# Nanobody design against a bacterial toxin-antitoxin system protein

The target is a bacterial toxin-antitoxin system protein.

Target sequence: MQKDFDKWNNLKKIIHNNEKNIFFHEREIWVCSIGLNVGYEQDGKNDEFIRPVIILSKFNNNIFCGVPLTSKEKNFPFYFSFKFKDGISTAIVSQLKTFDKRRLVRKLGMIAEPDFIKLKNRIKEIVNL

Starting nanobody, numbered sequentially along the chain: QVQLVESGGGLVQAGGSLRLSCAASGITVSTNSMAWYRQDPGKQRALVARISTDGSTTYDDSVKGRFTISRDNAKNTVHLQMNSLKPEDTAVYYCNAFDPEYFRHYWGQGTQVTVSS

Predicted structure:
């Protein structure tokens, strides 16, 4: 499967140079420009290379660890399904990654605290902590 | 509140046909990706057919040429026409709606399809 890395590289330069004055918090779910990545690493969709991401940990006012969502509904070992408003969304916990806040596009909502605790426990399990 | 209600399941002999219907409320079938999944006992739900917001369709290889997904925007319903049914098509069939902005799925309660040989 081909990836248009040059198109992503052009957008990445724009994102890098666009300082954002936004605040983000743990448990929030944001549309995030994650770009195009290598092989089976998670990619963003459409011309903005975006995907929803759960903010797992806020390291400072600029940097966070995020867990991307998937459009697929399967019960794989590294998938975590949770209630998101009146539907079900699924996070790919093995694809957690550190991101700069410049990648954040818009806030979609929050994962409920009980599910967030379960998500953190699941991540501990898959990384052997 | 989103609700998807399936109908049209039942018992049919091999070679026969069934038409499943999914009535949607709380969402619009034209602005969501709509799909049918099926689930065998003890297994995960598997995609059978999908119709995207632009009208494009995708089918599992095992049902291509036999099943047809369609939607009726006026009635806010989605259908699965199942022809040339085989015993291996026996499963619970679920209507699914997918919101591509939130990466969020909605599911119906399911309808049983049983194909006797």
């Amino acid at each position: 499967m081909q990836k248009d890395f040059d198109k992503w590289n052009n957008l990445k330069k724009i994102i890098h140079n666009n300082e954002k004055n936004i605040f983000f918090h743990e448990r929030e779910i944001w549309v995030c420009s994650i770009g195009l990545n290598v092989g089976y690493e998670q990619d963003g969709k459409n011309d903005e290379f975006i995907r929803p991401v759960i903010i797992l940990s806020k390291f400072n006012n600029n940097i966070f660890c995020g867990v991307p969502l998937t459009s697929k509904e399967k019960n794989f070992p590294f998938y975590f399904s949770f209630k998101f408003k009146d539907g079900i969304s699924t996070a790919i916990v093995s694809q957690l990654k550190t991101f700069d806040k410049r990648r954040l596009v818009r806030k979609l909502g929050m994962i409920a605290e009980p599910d967030f605790i379960k998500l953190k426990n699941r991540i501990k399990e898959i990384v052997n902590l | 509140q989103v609700q998807l209600v399936e109908s049209g399941g039942g018992l049919v002999q091999a070679g026969g046909s069934l038409r499943l219907s999914c009535a949607a409320s709380g969402i619009t079938v034209s602005t969501n990706s709509m799909a049918w999944y099926r689930q065998d006992p003890g297994k995960q739900r598997a995609l059978v057919a999908r119709i995207s917001t632009d009208g494009s369709t995708t089918y599992d290889d095992s049902v291509k040429g036999r099943f047809t997904i369609s939607r009726d925007n006026a009635k806010n319903t989605v259908h699965l026409q199942m022809n040339s049914l085989k015993p291996e098509d026996t499963a619970v069939y679920y209507c699914n709606a997918f919101d591509p902005e939130y990466f969020r799925h909605y599911w119906g309660q399911g309808t049983q399809v049983t194909v006797s040989s």

All structures and outcomes here are computed predictions, with no experimental measurement behind them.

## 1. R104L

Arg104, in the nanobody's CDR3 loop, lies against the target's Phe84 and Gly87, with its positive charge close to that of Lys85. With R104L, computed binding goes up.

Leucine keeps the contacts with Phe84 and Gly87. The binder's Glu101 now reaches target Leu108, and its Tyr106 hydrogen-bonds to the backbone of Lys85. Relief of the charge repulsion is the likely benefit, and Leu104 is carried forward.

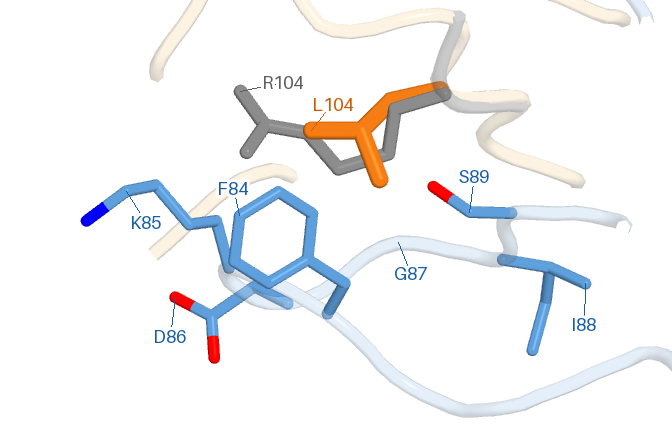
R104L near target Phe84, Lys85 and Gly87, with the old side chain in gray, the new one in orange and target residues in blue. The close-ups each come from a single predicted structure, whose polar contacts are dashed; the text follows the consensus of the predictions, so the two can differ.

## 2. L104W/H105F

This candidate puts aromatic hydrocarbon-rich side chains at two adjacent CDR3 positions. Leu104 rests on target Phe84 and Gly87, while His105 touches Glu73, hydrogen-bonds to the Ser71 backbone and pairs its own backbone with that of Ile88. The result is far less likely to bind, by the model.

No reliable pose emerges. Tryptophan may be too bulky, and phenylalanine cannot make histidine's side-chain hydrogen bond, but their effects cannot be separated here.

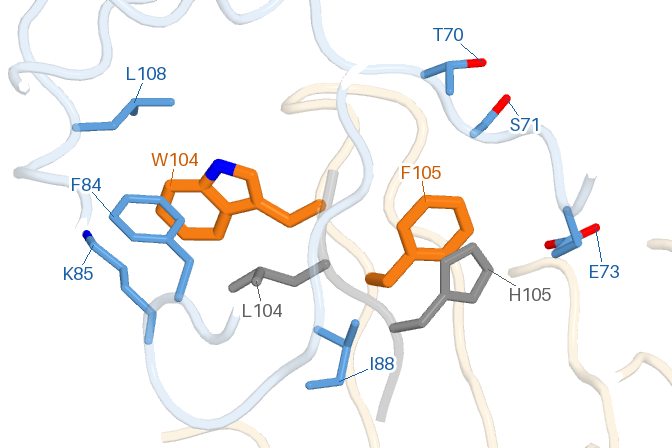
L104W/H105F with target Ser71, Glu73, Phe84 and Ile88.

## 3. L104F

Here only Leu104, the binder's contact with target Phe84 and Gly87, is replaced. Phenylalanine is predicted to weaken binding sharply.

Again the model cannot place the nanobody with confidence, so an aromatic ring at 104 is enough to do the damage. This spot probably accommodates a flexible chain more easily than a broad, rigid one. Leucine stays.

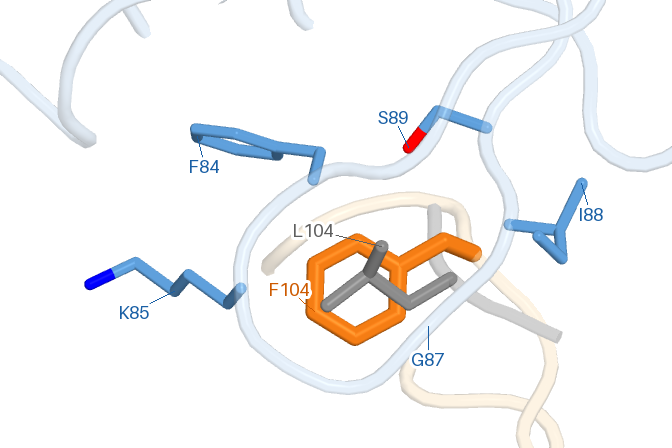
L104F beside target Phe84, Lys85 and Gly87.

## 4. F103Y/H105R

The binder's Phe103 sits among target Lys45, Arg51, Pro52, Leu69, Thr70 and Ser71, and its backbone hydrogen-bonds to Ser89. His105 bonds to the backbones of Ser71 and Ile88 and touches Glu73. With tyrosine and arginine in their places, the candidate is expected to be a stronger binder.

Tyr103 keeps the old ring's contacts except Lys45. Arg105 preserves the hydrogen bonds and adds a salt bridge to Glu73. In the framework, Tyr37 gains a hydrogen bond to Glu73 and Val2 a backbone bond to Asp86, though some contacts of binder residues 101, 102 and 106 lapse. The new charge pair is a plausible source of the gain, but neither substitution is isolated. Both are kept.

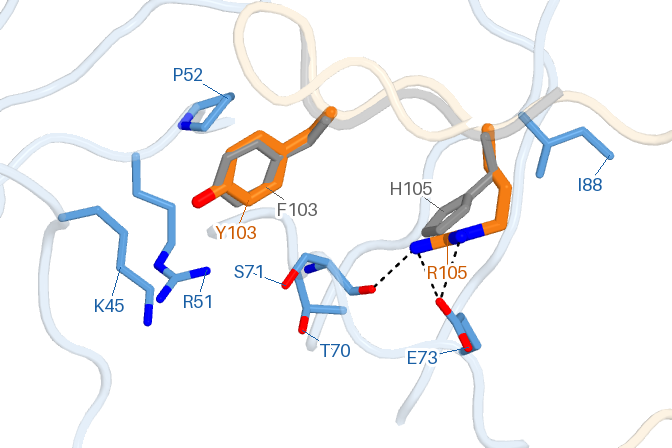
F103Y/H105R among target Arg51, Pro52, Thr70, Ser71, Glu73 and Ile88.

## 5. Y103T/R105H

Tyr103 covers the target patch that includes Arg51, Pro52 and Leu69, and Arg105 pairs with Glu73. Substituting threonine and restoring histidine gives a candidate that is inferior by the score to the best design so far.

Thr103 holds most of the patch but no longer reaches Arg51. His105 keeps its hydrogen bonds but loses Glu73, and the binder's Val2 leaves Asp86. The smaller footprint, the missing salt bridge or both could be responsible.

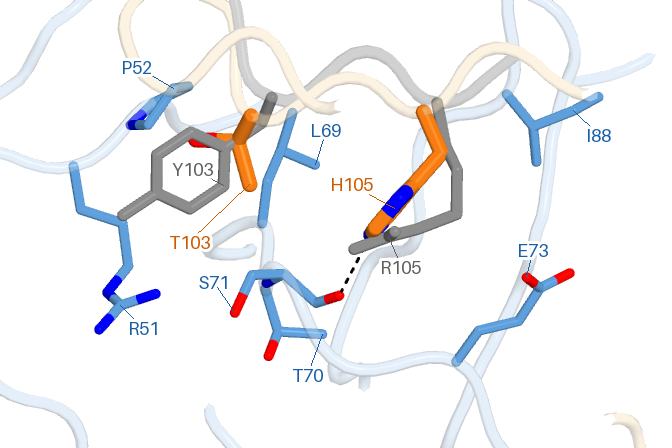
Y103T/R105H with target Arg51, Pro52, Leu69, Ser71 and Glu73.

## 6. R105V

The side chain of the binder's Arg105 links the target's Ser71 backbone and Glu73 carboxylate. When valine takes its place, computed binding goes down.

Val105 still touches Glu73, and the backbone pairing with Ile88 survives. Both polar side-chain interactions disappear, however, as does the hold of binder Tyr37 on Glu73. A short hydrocarbon apparently leaves this polar site short of partners, so arginine remains.

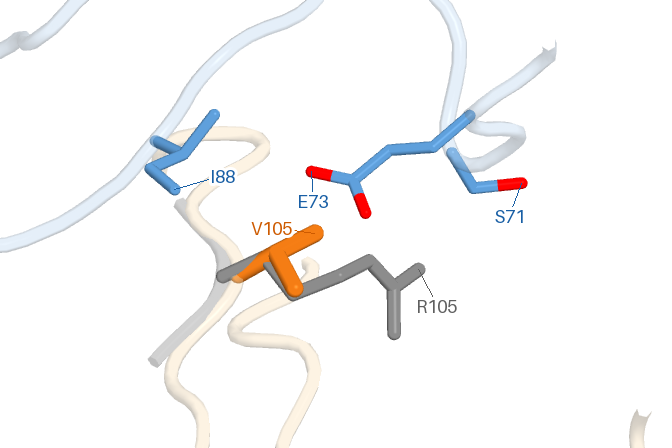
R105V next to target Ser71, Glu73 and Ile88.

## 7. L104Q

In the best design so far, Leu104 contacts target Phe84, Lys85 and Gly87. The glutamine candidate is expected to be a weaker binder.

Gln104 stays against Phe84 and Lys85 and adds a hydrogen bond to the Phe84 backbone. It gives up Gly87, and the binder's Val2 loses its bond to Asp86. These small exchanges do not clearly explain the decline, but an extra hydrogen bond is evidently no guarantee of improvement.

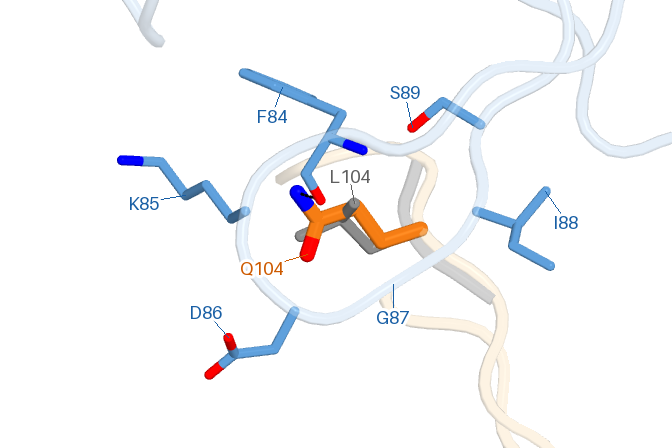
L104Q alongside target Phe84, Lys85, Asp86 and Gly87.

## 8. F98T

Phe98, near the start of CDR3, leans on target Ser71. Shortening it to threonine is predicted to weaken binding.

Thr98 only grazes Ser71. Binder Arg105 picks up a hydrogen bond to Thr90, but Tyr37 loses Glu73 and Val2 its bond to Asp86. The ring may therefore help to position the loop and framework, beyond making its own modest contact. Phenylalanine is retained.

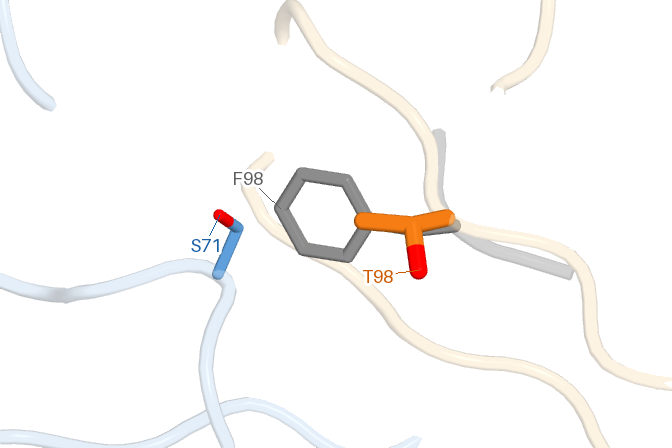
F98T opposite target Ser71.

## 9. L104S

Serine now replaces Leu104, removing most of the side chain that lies on target Phe84, Lys85 and Gly87. This candidate is superior by the score.

Ser104 makes only glancing contact with the target, but its neighbors gain. Glu101 returns to Leu108, Tyr102 to Phe84 and Tyr106 to the Lys85 backbone, while Val2 packs less against Asp86. A small residue probably lets the surrounding loop settle closer, which would also fit the poor showing of glutamine and phenylalanine. Ser104 joins Tyr103 and Arg105 in the best design so far.

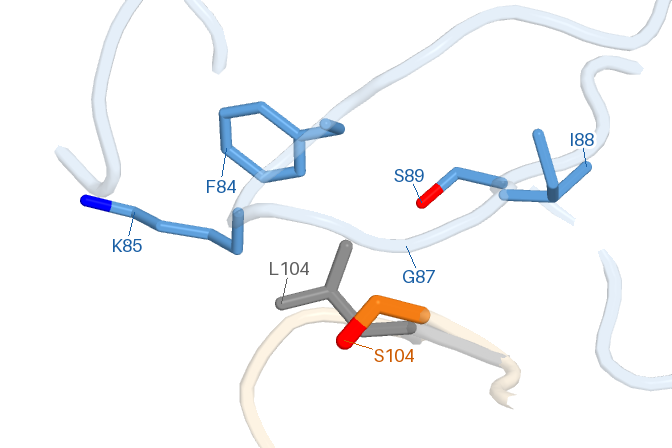
L104S with target Phe84, Lys85, Ile88 and Ser89.

## 10. Y102P

The binder's Tyr102 spreads across target Phe84, Lys85 and Leu108. With proline there, computed binding falls steeply.

The complex has no dependable pose to inspect. Proline removes an aromatic ring from a largely hydrophobic surface and also restricts the loop's backbone, and either could account for the loss.

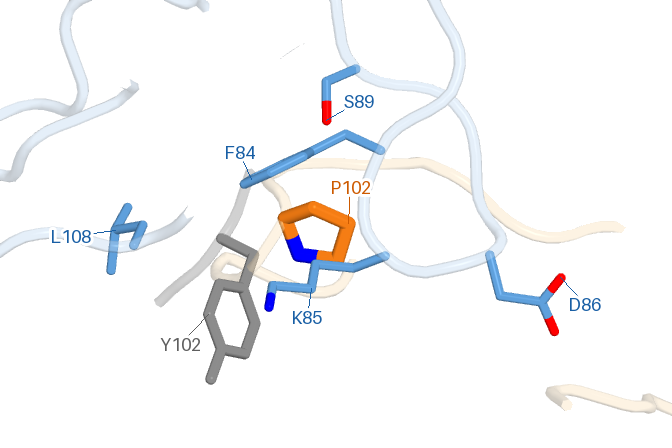
Y102P, overlaid on the earlier pose, near target Phe84, Lys85 and Leu108.

## 11. F98P/R105Y

Both binder residues in this candidate meet target Ser71: Phe98 rests against it, and Arg105 bonds to its backbone while pairing with Glu73. The double substitution is expected to give a much weaker binder.

The model settles on no convincing arrangement. Proline could distort the base of CDR3, and tyrosine cannot form the salt bridge, but this candidate alone does not show which matters more.

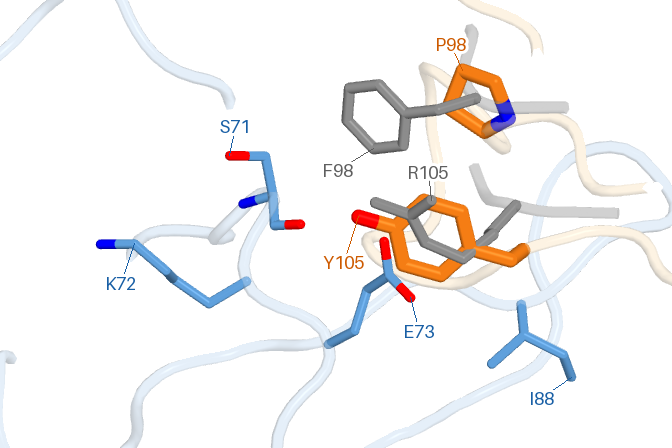
F98P/R105Y, overlaid on the earlier pose, with target Ser71, Glu73 and Ile88.

## 12. R50I

Arg50, in the binder's CDR2, forms its own salt bridge to target Glu73 in the best design so far. R50I makes the nanobody less likely to bind, by the model.

Isoleucine has no lasting contact with the target. Glu73 seems to benefit from this positive partner even with Arg105 present, and Arg50 stays.

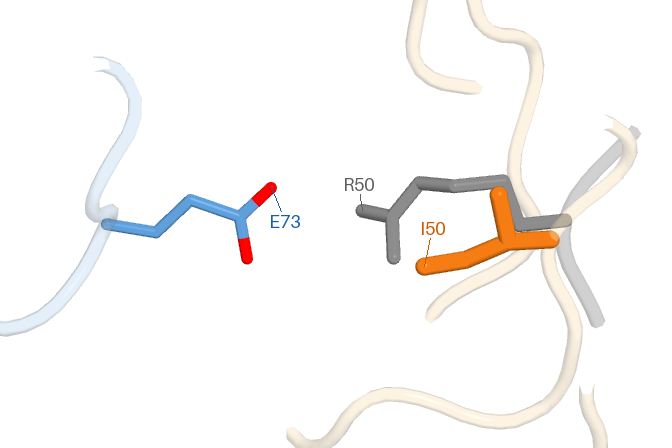
R50I across from target Glu73.

## 13. R105Y

This time Arg105, the binder's link to target Ser71, Glu73 and Ile88, becomes tyrosine with Phe98 left in place. Predicted binding weakens greatly.

Tyr105 keeps the hydrogen bonds to Ser71 and Ile88 and still touches Glu73, but the salt bridge is gone. Binder residues 103 and 104 gain hydrogen bonds, while Val2 loses its bond to Asp86 and Glu101 its contact with Leu108. Valine also removed the charge, at a smaller cost in an earlier background, so the large ring may add a problem of fit. The contacts do not fully explain the size of the drop.

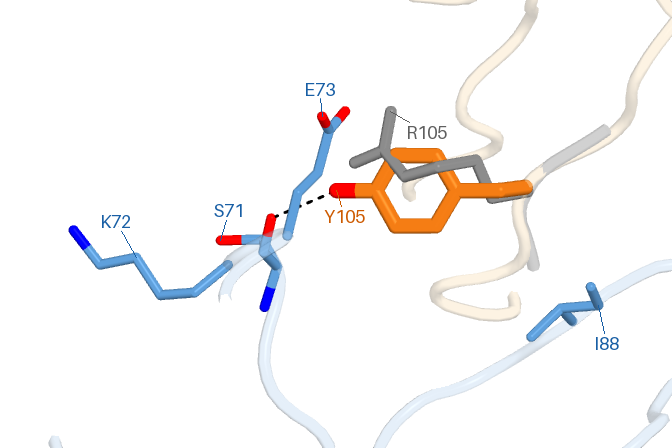
R105Y beside target Ser71, Lys72, Glu73 and Ile88.

## 14. F98H/Y103N

The binder's Phe98 contacts target Ser71, and its Tyr103 covers Arg51, Pro52, Leu69 and Thr70. With smaller, more polar residues at both positions, the candidate is far inferior by the score.

No trustworthy pose is found. Asparagine is probably a poor cover for the hydrophobic Pro52 and Leu69, although histidine at 98 may contribute as well.

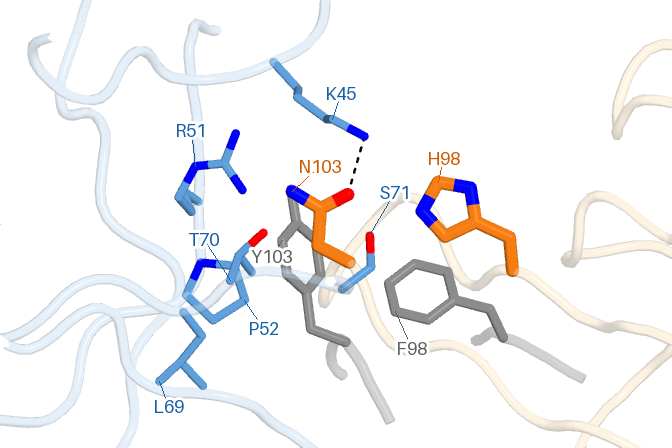
F98H/Y103N with target Arg51, Pro52, Leu69, Thr70 and Ser71.

## 15. Y102F/Y103A

These neighboring binder tyrosines face different target surfaces, Tyr102 toward Phe84, Lys85 and Leu108, and Tyr103 toward Arg51, Pro52, Leu69 and Thr70. After both substitutions, computed binding goes down markedly.

The nanobody's placement is again uncertain. Phenylalanine sheds only a hydroxyl whereas alanine sheds the whole ring, making position 103 the likelier cause, though neither change is tested alone.

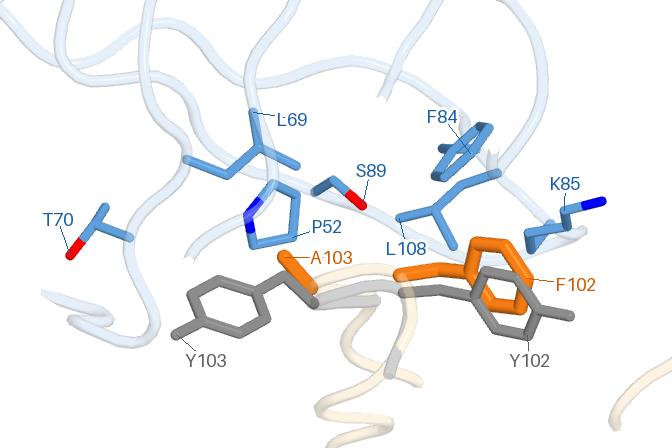
Y102F/Y103A, overlaid on the earlier pose, with target Pro52, Leu69, Phe84 and Leu108.

## The final design and the target's preferences

The best design overall is candidate 9, which differs from the start by F103Y/R104S/H105R. It is predicted to be a much stronger binder than the starting nanobody, and its interface is modelled with confidence.

Final sequence: QVQLVESGGGLVQAGGSLRLSCAASGITVSTNSMAWYRQDPGKQRALVARISTDGSTTYDDSVKGRFTISRDNAKNTVHLQMNSLKPEDTAVYYCNAFDPEYYSRYWGQGTQVTVSS

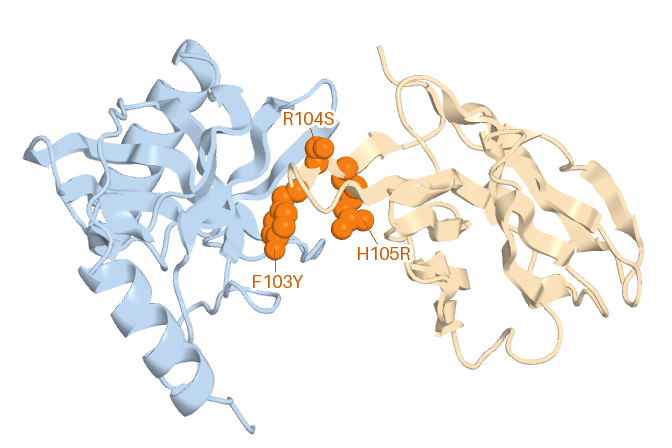
The whole final complex, with the target in pale blue, the binder in pale orange and the side chains that differ from the start as orange spheres.

The predictions favor an interface carried mainly by CDR3, with backbone hydrogen bonds from binder positions 103 and 105 to the target strand at Ser89 and Ile88. They favor aromatic side chains at 102, over target Phe84 and Leu108, at 103, over Arg51, Pro52, Leu69 and Thr70, and at 98, against Ser71. The evidence at 103 comes only from paired substitutions, and at 102 the only single substitution is proline.

Charges are best matched across the interface. Arginines at binder positions 50 and 105 pair with target Glu73, supported by a hydrogen bond from Tyr37, and binder Glu101 pairs with target Arg106. The binder's Val2 and Tyr106 hold the target loop at Lys85 and Asp86. At position 104, small and uncharged serine does best despite making little contact itself.

The model argues against a positive charge or an aromatic ring at 104, valine or a large ring in place of Arg105, removing Arg50, shrinking the aromatic residues and putting proline at 102.